A phenylalanine sat on a helix near the start of the target, a DUF7344 domain-containing protein, with leucine and alanine beside it and charged residues farther out. Facing it was a 79-residue minibinder. All structures and changes in binding described here came from computation, and none was checked by experiment.

The target sequence: MKKTEAFRVLASADRQLVLHELVERDDGVSVDELSRHVAARRHKITPETVSSSAVERARVRLVHTHLPQLVATDTVDVDWDERRVSLTDDEATAELFEAATELDSWPPDDLLAPPSRSRG

The starting binder: PLRFITSDGETIQVWLADDNEISIFLFRPDGTVRAQLFVEPLEEFFEENLDADFDGENIIVRDKESGDTVTVKLADVLR

This is the structural model for those sequences.
Amino acid sequence: MKKTEAFRVLASADRQLVLHELVERDDGVSVDELSRHVAARRHKITPETVSSSAVERARVRLVHTHLPQLVATDTVDVDWDERRVSLTDDEATAELFEAATELDSWPPDDLLAPPSRSRG
Amino acid sequence: PLRFITSDGETIQVWLADDNEISIFLFRPDGTVRAQLFVEPLEEFFEENLDADFDGENIIVRDKESGDTVTVKLADVLR
Repeated sequence: MKKTEAFRVLASADRQLVLHELVERDDGVSVDELSRHVAARRHKITPETVSSSAVERARVRLVHTHLPQLVATDTVDVDWDERRVSLTDDEATAELFEAATELDSWPPDDLLAPPSRSRG
Repeated sequence: PLRFITSDGETIQVWLADDNEISIFLFRPDGTVRAQLFVEPLEEFFEENLDADFDGENIIVRDKESGDTVTVKLADVLR
């Protein structure tokens, strides 16, 4: 994977959240669970409080945009029958995470934290 | 992506993601990425209309057709 392709993948907060969830899970993650976590982060609230409409919008982008792009770069496998997503063992995946870990903090702290009031 | 070089030889890259999110990357002179900030604009931006400028302190991202803008301080990318 060329470095510019890696940063195109990383330019989406949704894709970074998907990749972060997948790196923690060897057995993969369901499309529904990914959609809920992505929607929660977009609205900076907990997954249990995010609205169904926000989750559905995240699911549409995930299924029609993000997962096809991640499959095309050989970084994920999608089982469409089981609706499960997992990271590949491909060199492309290794190169993607090598680029991501160059960041001082990956994923950026604001992506993973729920909304917070002012902190010093 | 749109690119700018800082006075310290770092590179700013402005990306528009396909979910209407603006991403600002900061790269070190050796080409490694140092920092990234996501900005969600209130209005929809389109990649074919994307423009940007850097004045040494602020990155101004604009959609050329709508005239909508988002301004990002370089200092905030480093937070």

The binder laid its strands across the target's Phe7, Leu10 and Ala11, with salt bridges to the target's Arg42 and Asp104. Each step mutated the best design so far, the current lead.

Step 1 changed the binder's Trp15 to Tyr and Val33 to Ala, which was predicted to enhance affinity over the starting design. On strand 2, tyrosine covered the target's Phe7, Arg8 and Ala11 as tryptophan had, and the loop alanine kept valine's contacts with the target's Phe7, Glu102 and Leu103. The binder's Phe25 and Gln36 now reached Leu103 too, so smaller side chains may have let the surfaces settle closer. Both mutations were kept.

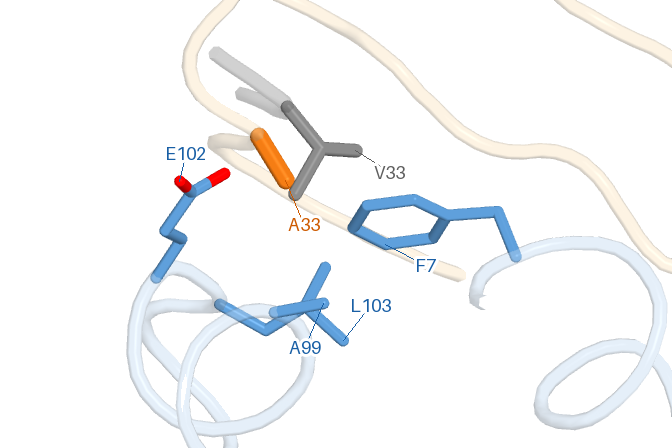
Val33 to Ala, with the old side chain in gray, the new one in orange and the target's Phe7, Glu102 and Leu103 in blue. Throughout, dashed lines are the polar contacts of just the one model drawn; the text counts only contacts that most of the models share.

With Gln36 to Leu and Thr71 to Tyr introduced in step 2, binding was expected to weaken. Glutamine on strand 4 had hydrogen-bonded to the target's Gln16 and Ser105, which leucine cannot do. The binder shifted, leaving leucine against the target's Leu112, while position 71 stayed bonded through its backbone to the target's Ser116. The lost polar contacts were a plausible cause, and the lead stood.

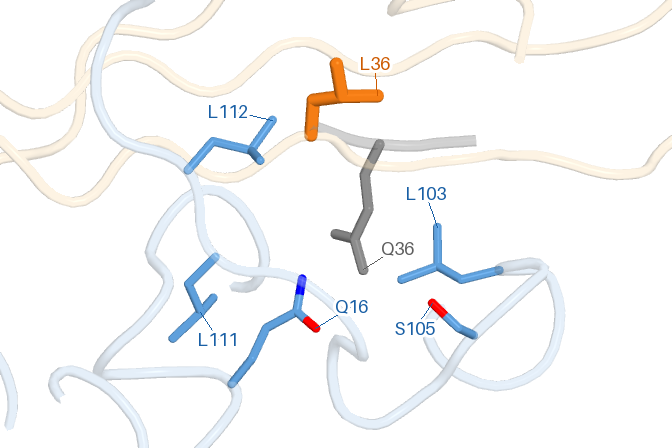
Gln36 to Leu, near the target's Gln16, Ser105 and Leu112.

After Glu21 to Asn, Phe27 to Ile and Leu42 to Glu in step 3, the binder likely bound far more loosely. Glutamate on strand 3 had hydrogen-bonded to the backbone of the target's Ala13, a residue the shorter asparagine only grazed. Isoleucine still met the target's Phe7, and binder position 42 had no lasting contact either way. Reduced reach or the missing ring could have been responsible. All three were dropped.

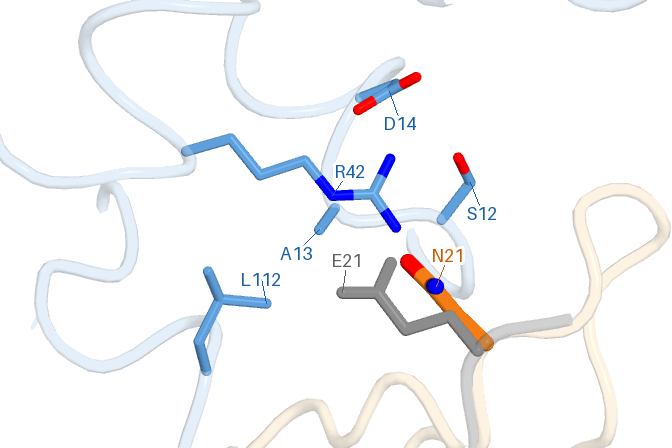
Glu21 to Asn, beside the target's Ala13 and Arg42.

Step 4 made Phe27 to Asn, Arg28 to Gln and Ala35 to Gly, and predicted binding was severely compromised. Asparagine hardly reached the target's Phe7, where the ring had rested, and glutamine gave up the salt bridge to the target's Asp104. Glycine, like alanine, only brushed the target's Leu103, though it may have loosened strand 4. None was kept.

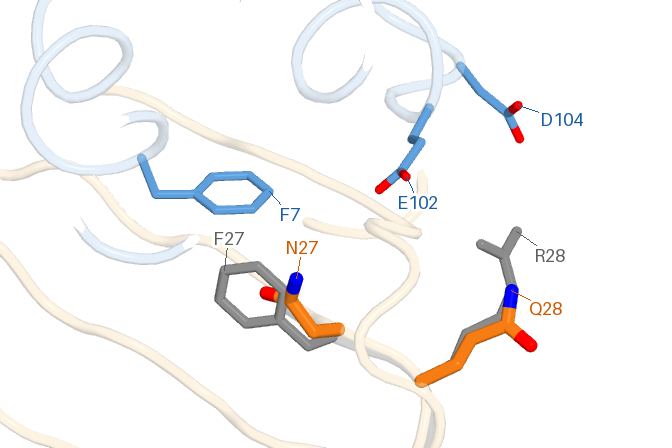
Arg28 to Gln and Phe27 to Asn, with the target's Phe7, Glu102 and Asp104.

As for Ala17 to Ser and Phe25 to Trp in step 5, the binder ended up with worse computed binding. Serine lay against the target's Ser12 just as alanine had. On strand 3, tryptophan kept the target's Phe7, Leu10 and Leu103 but lost Ala11, as did the binder's Ser23. The larger ring perhaps fitted this patch less snugly, and the lead was unchanged.

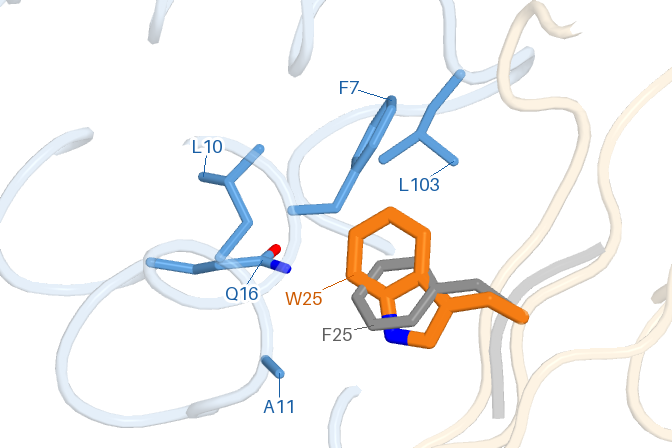
Phe25 to Trp, among the target's Phe7, Leu10, Ala11 and Leu103.

In step 6, Tyr15 to Trp with Phe25 to Leu was predicted to reduce affinity sharply compared with the current lead. Leucine held on to the target's Phe7 but let go of Leu10, Ala11 and Leu103, while tryptophan touched only Ala11. Being hydrophobic was apparently not enough at position 25, although the other mutation may have shared the blame. Both were discarded.

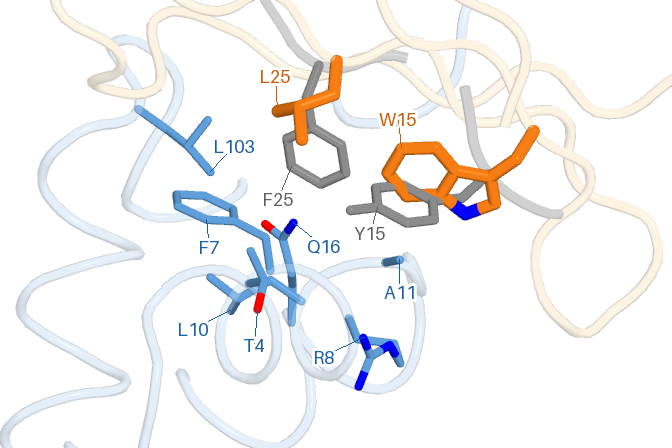
Phe25 to Leu and Tyr15 to Trp, with the target's Phe7, Arg8, Leu10, Ala11 and Leu103.

When step 7 introduced Glu10 to Tyr, Ala33 to Val and Phe46 to Tyr, modelled binding weakened greatly. Binder positions 10 and 46 had no stable partner before or after, and valine made alanine's contacts. However, the binder's Phe25 and Gln36 left the target's Leu103, and its Arg34 traded a backbone hydrogen bond with the target's Asp104 for a salt bridge. Losing the packing gained in step 1 suggested that valine propped the surfaces apart. The lead stayed.

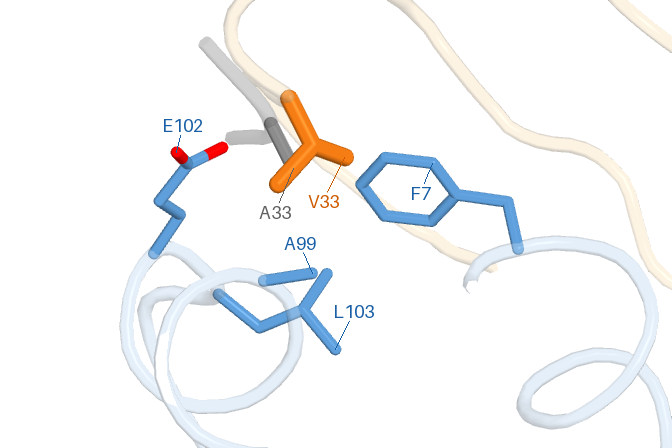
Ala33 to Val, next to the target's Phe7, Glu102 and Leu103.

After Glu40 to Asp and Glu65 to Arg in step 8, the binder was predicted to bind tighter. Both sat in loops: aspartate preserved the salt bridge to the target's Arg42, and position 65 formed no persistent contact. The contacts did not explain the gain, but both mutations were carried forward.

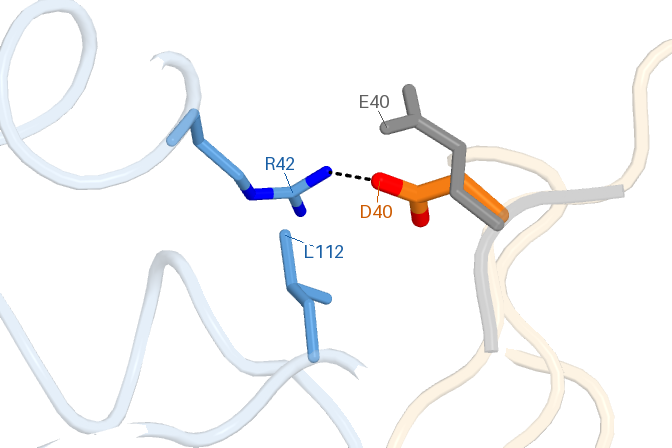
Glu40 to Asp, with the target's Arg42 and Leu112.

Step 9 made Ile5 to Thr, Gln36 to Asn and Leu37 to Arg, and predicted binding improved. Asparagine lost the hydrogen bond to the target's Ser105 but kept the one to Gln16, along with the packing against Leu103. Next door on strand 4, arginine replaced leucine's contact with the target's Ala113 by a salt bridge to Asp110. With position 5 outside the interface, that charge pairing was a plausible but unproven source of the gain. All three joined the lead.

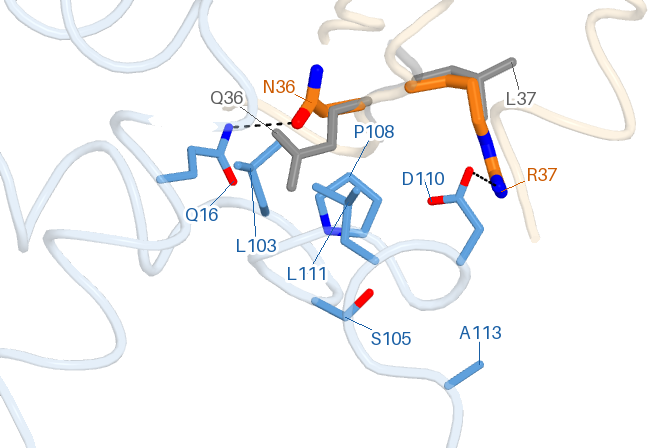
Gln36 to Asn and Leu37 to Arg, near the target's Gln16, Leu103, Asp110 and Ala113.

As for Gln13 to Leu, Phe46 to Tyr and Val70 to Ile in step 10, computed binding ended up about as good as before. None of these positions engaged the target steadily in either form, and the lead was retained. Tolerance of Tyr46 here made it a less likely culprit in step 7.

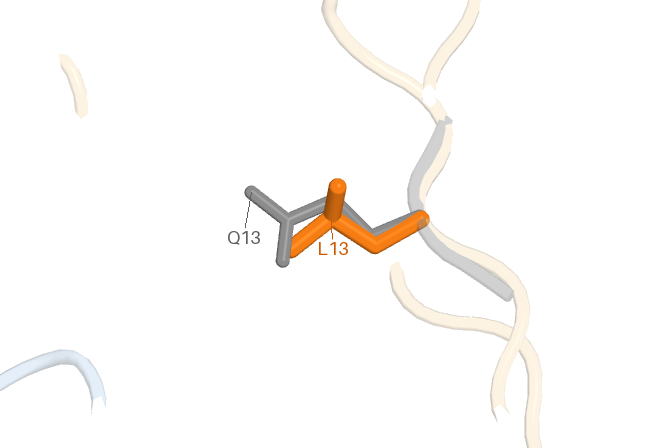
Gln13 to Leu, with no target residue close enough to draw.

In step 11, Ala33 to Leu with Phe38 to Gln was predicted to leave affinity far below the current lead's. Phe38, on strand 4, had spanned the target's Ala11, Ser12, Ala13, Gln16, Pro108 and Leu111. The variant could not be placed reliably, so its contacts were unknown. Removing that broad ring, crowding position 33 against the target's Phe7 and Leu103, or both might have been the cause. Neither mutation was kept.

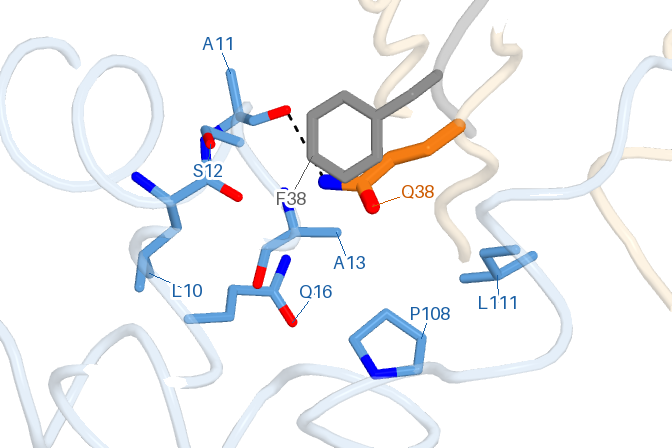
Phe38 to Gln, among the target's Ala11, Ala13, Gln16, Pro108 and Leu111.

With Tyr15 to Gln and Phe27 to Val introduced in step 12, binding was expected to weaken greatly. Glutamine only skimmed the target's Ala11, where tyrosine had rested, and valine fell short of the target's Phe7. The binder's Phe25 lost Phe7 as well, suggesting that the aromatic side chains worked as a group against this helix. The pair was rejected.

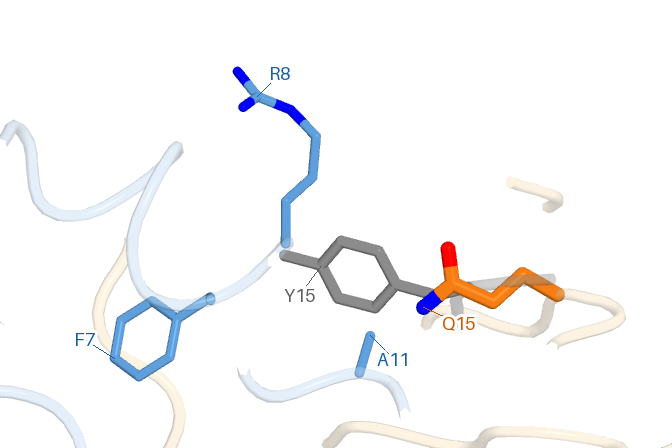
Tyr15 to Gln, beside the target's Phe7, Arg8 and Ala11.

After Ser7 to Pro, Leu42 to Glu and Ile60 to Thr in step 13, the binder was predicted to bind much as before. None of these binder positions held a lasting target contact, and the loss of a hydrogen bond from the binder's Ser23 to the backbone of the target's Ala11 seemed to cost little. The lead stood, and suspicion for step 3 moved toward positions 21 and 27.

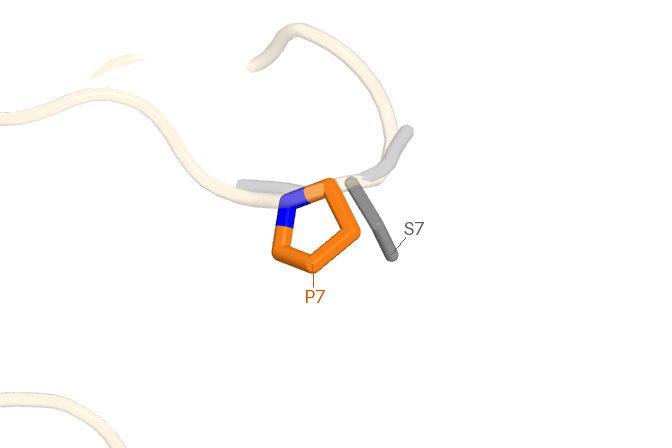
Ser7 to Pro, with no target residue near enough to show.

Step 14 made Arg28 to Pro, Phe38 to Arg and Arg79 to Glu, and modelled binding was badly compromised. The original arginines had formed salt bridges, Arg28 with the target's Asp104 and Arg79 with its Asp109. Neither replacement could do that, and a charge now stood in place of the well-packed Phe38 ring. No trustworthy complex emerged to separate these possible causes, and all three were dropped.

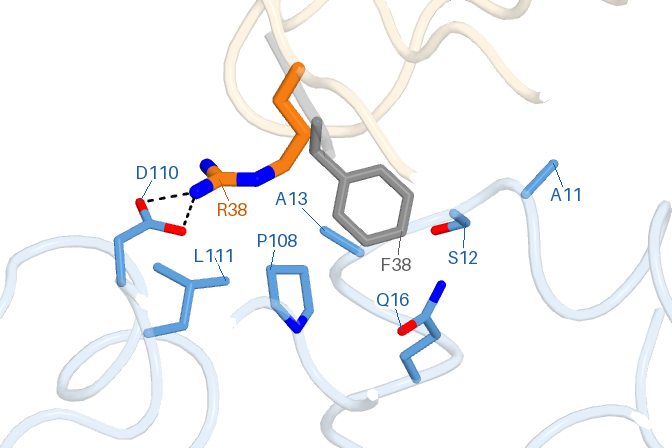
Phe38 to Arg, with the target's Ala13, Gln16, Pro108, Asp110 and Leu111.

As for Glu21 to Val, Phe25 to Val and Gly31 to Tyr in step 15, predicted binding ended up far worse. In the lead, Glu21 bonded to the target's Ala13 and Arg42, Phe25 covered the patch around the target's Phe7, and Gly31 made a backbone hydrogen bond to the target's Lys3. Valine offers neither charge nor a ring, and tyrosine may have strained the loop, but the variant's placement was too uncertain to tell. It was set aside.

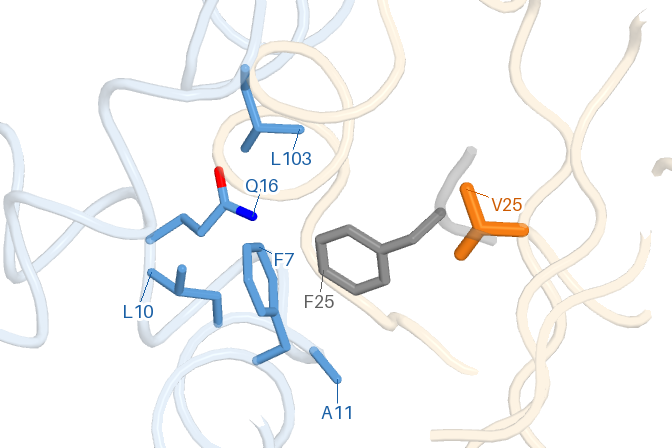
Phe25 to Val, laid onto the earlier design's pose beside the target's Phe7, Leu10, Ala11 and Leu103.

In step 16, Glu21 to Lys with Phe25 to Tyr was predicted to reduce affinity relative to the current lead. Lysine put a positive charge beside the target's Arg42, replacing a salt bridge, and the binder's Asp40 lost its own bridge to that arginine. Tyrosine kept phenylalanine's packing and added hydrogen bonds to the target's backbone at Phe7, Leu10 and Ala11. Repulsion was the simpler explanation, though burying a hydroxyl can also be costly. The lead held.

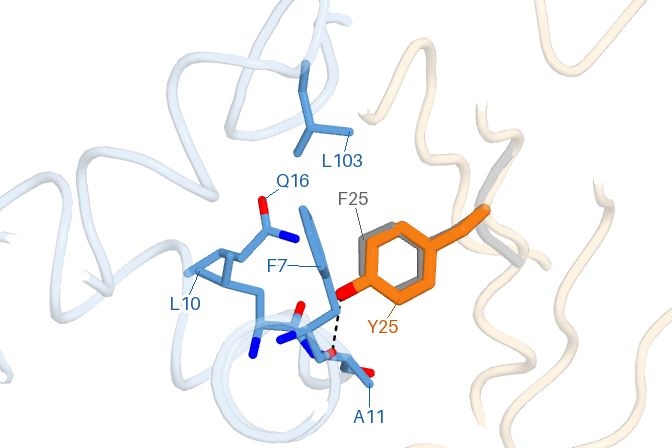
Phe25 to Tyr, among the target's Phe7, Leu10, Ala11 and Leu103.

When step 17 introduced Leu2 to Val, Asp40 to Glu and Val70 to Ile, computed binding improved. The restored glutamate still paired with the target's Arg42, while positions 2 and 70, on strands 1 and 7, lay outside the interface. The contacts offered no reason for the gain, and either acid appeared workable at position 40. All three were carried forward.

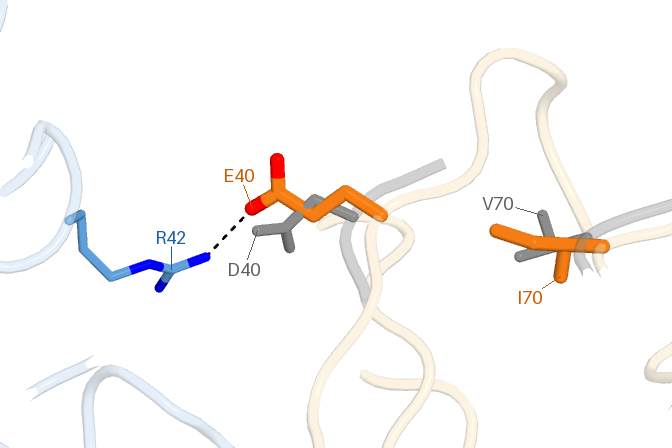
Asp40 to Glu and Val70 to Ile, with the target's Arg42.

After Tyr15 to Phe, Asn36 to Gln and Arg37 to Leu in step 18, the binder was expected to bind more loosely. Arginine had by now been pairing with the target's Asp109 and Asp110, whereas leucine leaned on Ala113 as the binder shifted. Phenylalanine added contact with the target's Phe7, and glutamine with its Ser105 and Leu111, but these apparently did not make up for the lost salt bridges. None was adopted.

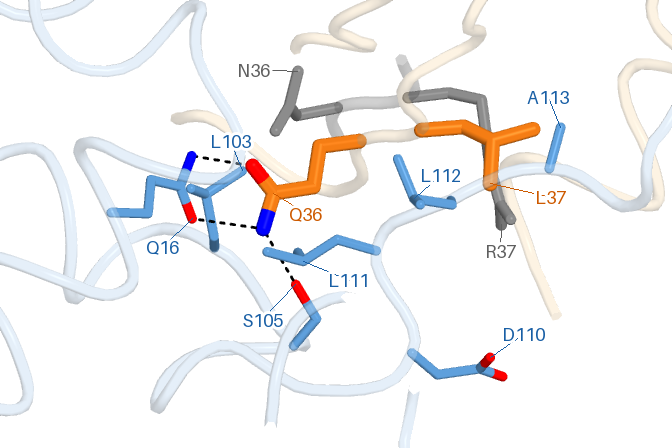
Asn36 to Gln and Arg37 to Leu, near the target's Gln16, Ser105, Asp110 and Ala113.

Step 19 made just Tyr15 to Phe and Arg37 to Leu, and predicted binding was again compromised. The binder moved, with leucine lying against the target's Leu111, Leu112 and Ala113 instead of its aspartates, and the ring at position 15 exchanging the target's Arg8 for Phe7. The decline therefore did not require Gln36. It again pointed to the charge of Arg37, though a role for the tyrosine hydroxyl remained possible. Both mutations were dropped.

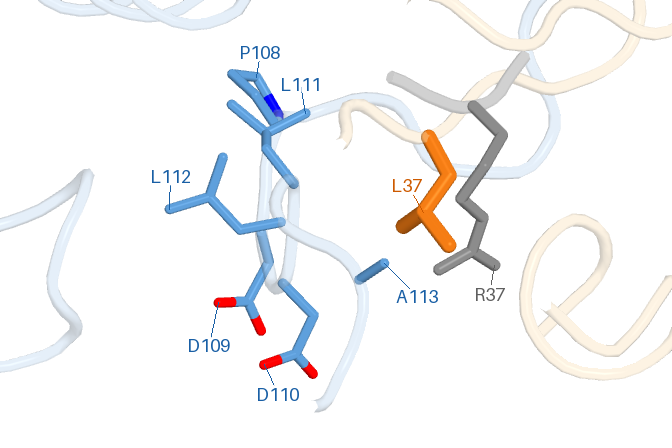
Arg37 to Leu, with the target's Asp109, Asp110, Leu111, Leu112 and Ala113.

The best design was the one from step 17, predicted to bind far better than the start. It carried Leu2 to Val, Ile5 to Thr, Trp15 to Tyr, Val33 to Ala, Gln36 to Asn, Leu37 to Arg, Glu65 to Arg and Val70 to Ile.

Its sequence: PVRFTTSDGETIQVYLADDNEISIFLFRPDGTARANRFVEPLEEFFEENLDADFDGENIIVRDKRSGDTITVKLADVLR

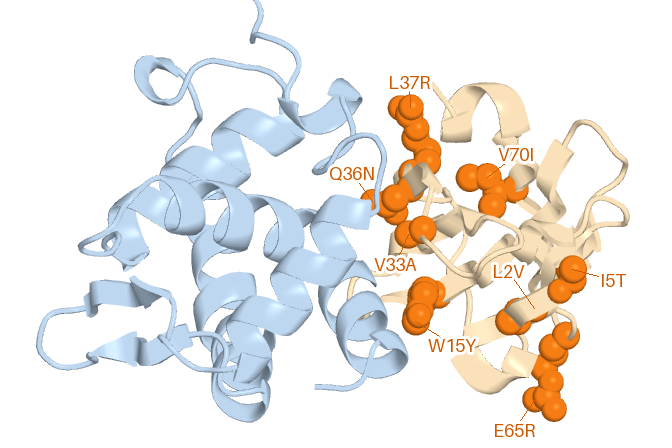
The final complex, with the target in pale blue, the binder in pale orange and side chains that differ from the start as orange spheres.

Because every step combined mutations, the preferences of single positions remained inferences. At the centre, the predictions favored aromatic rings of the right size: Phe25 against the target's Phe7, Leu10, Ala11 and Leu103, Phe27 against its Phe7, Tyr15 over its Arg8 and Ala11, and Phe38 reaching from its Ala11 and Gln16 to Pro108 and Leu111. Every variant with a non-aromatic residue at one of these positions fared far worse, and those with tryptophan or tyrosine at position 25 also fell behind. A small alanine suited position 33, where the binder's backbone ran close to the target's Glu102 and Asp104.

Around that core, the predictions favored matching polar groups: an amide such as Asn36 for the target's Gln16, Glu21 and either acid at position 40 for its Arg42, Arg28 for its Asp104, and Arg37 for its Asp109 and Asp110. They argued against extra bulk at position 33, leucine at position 36 or 37, and a positive charge facing the target's Arg42.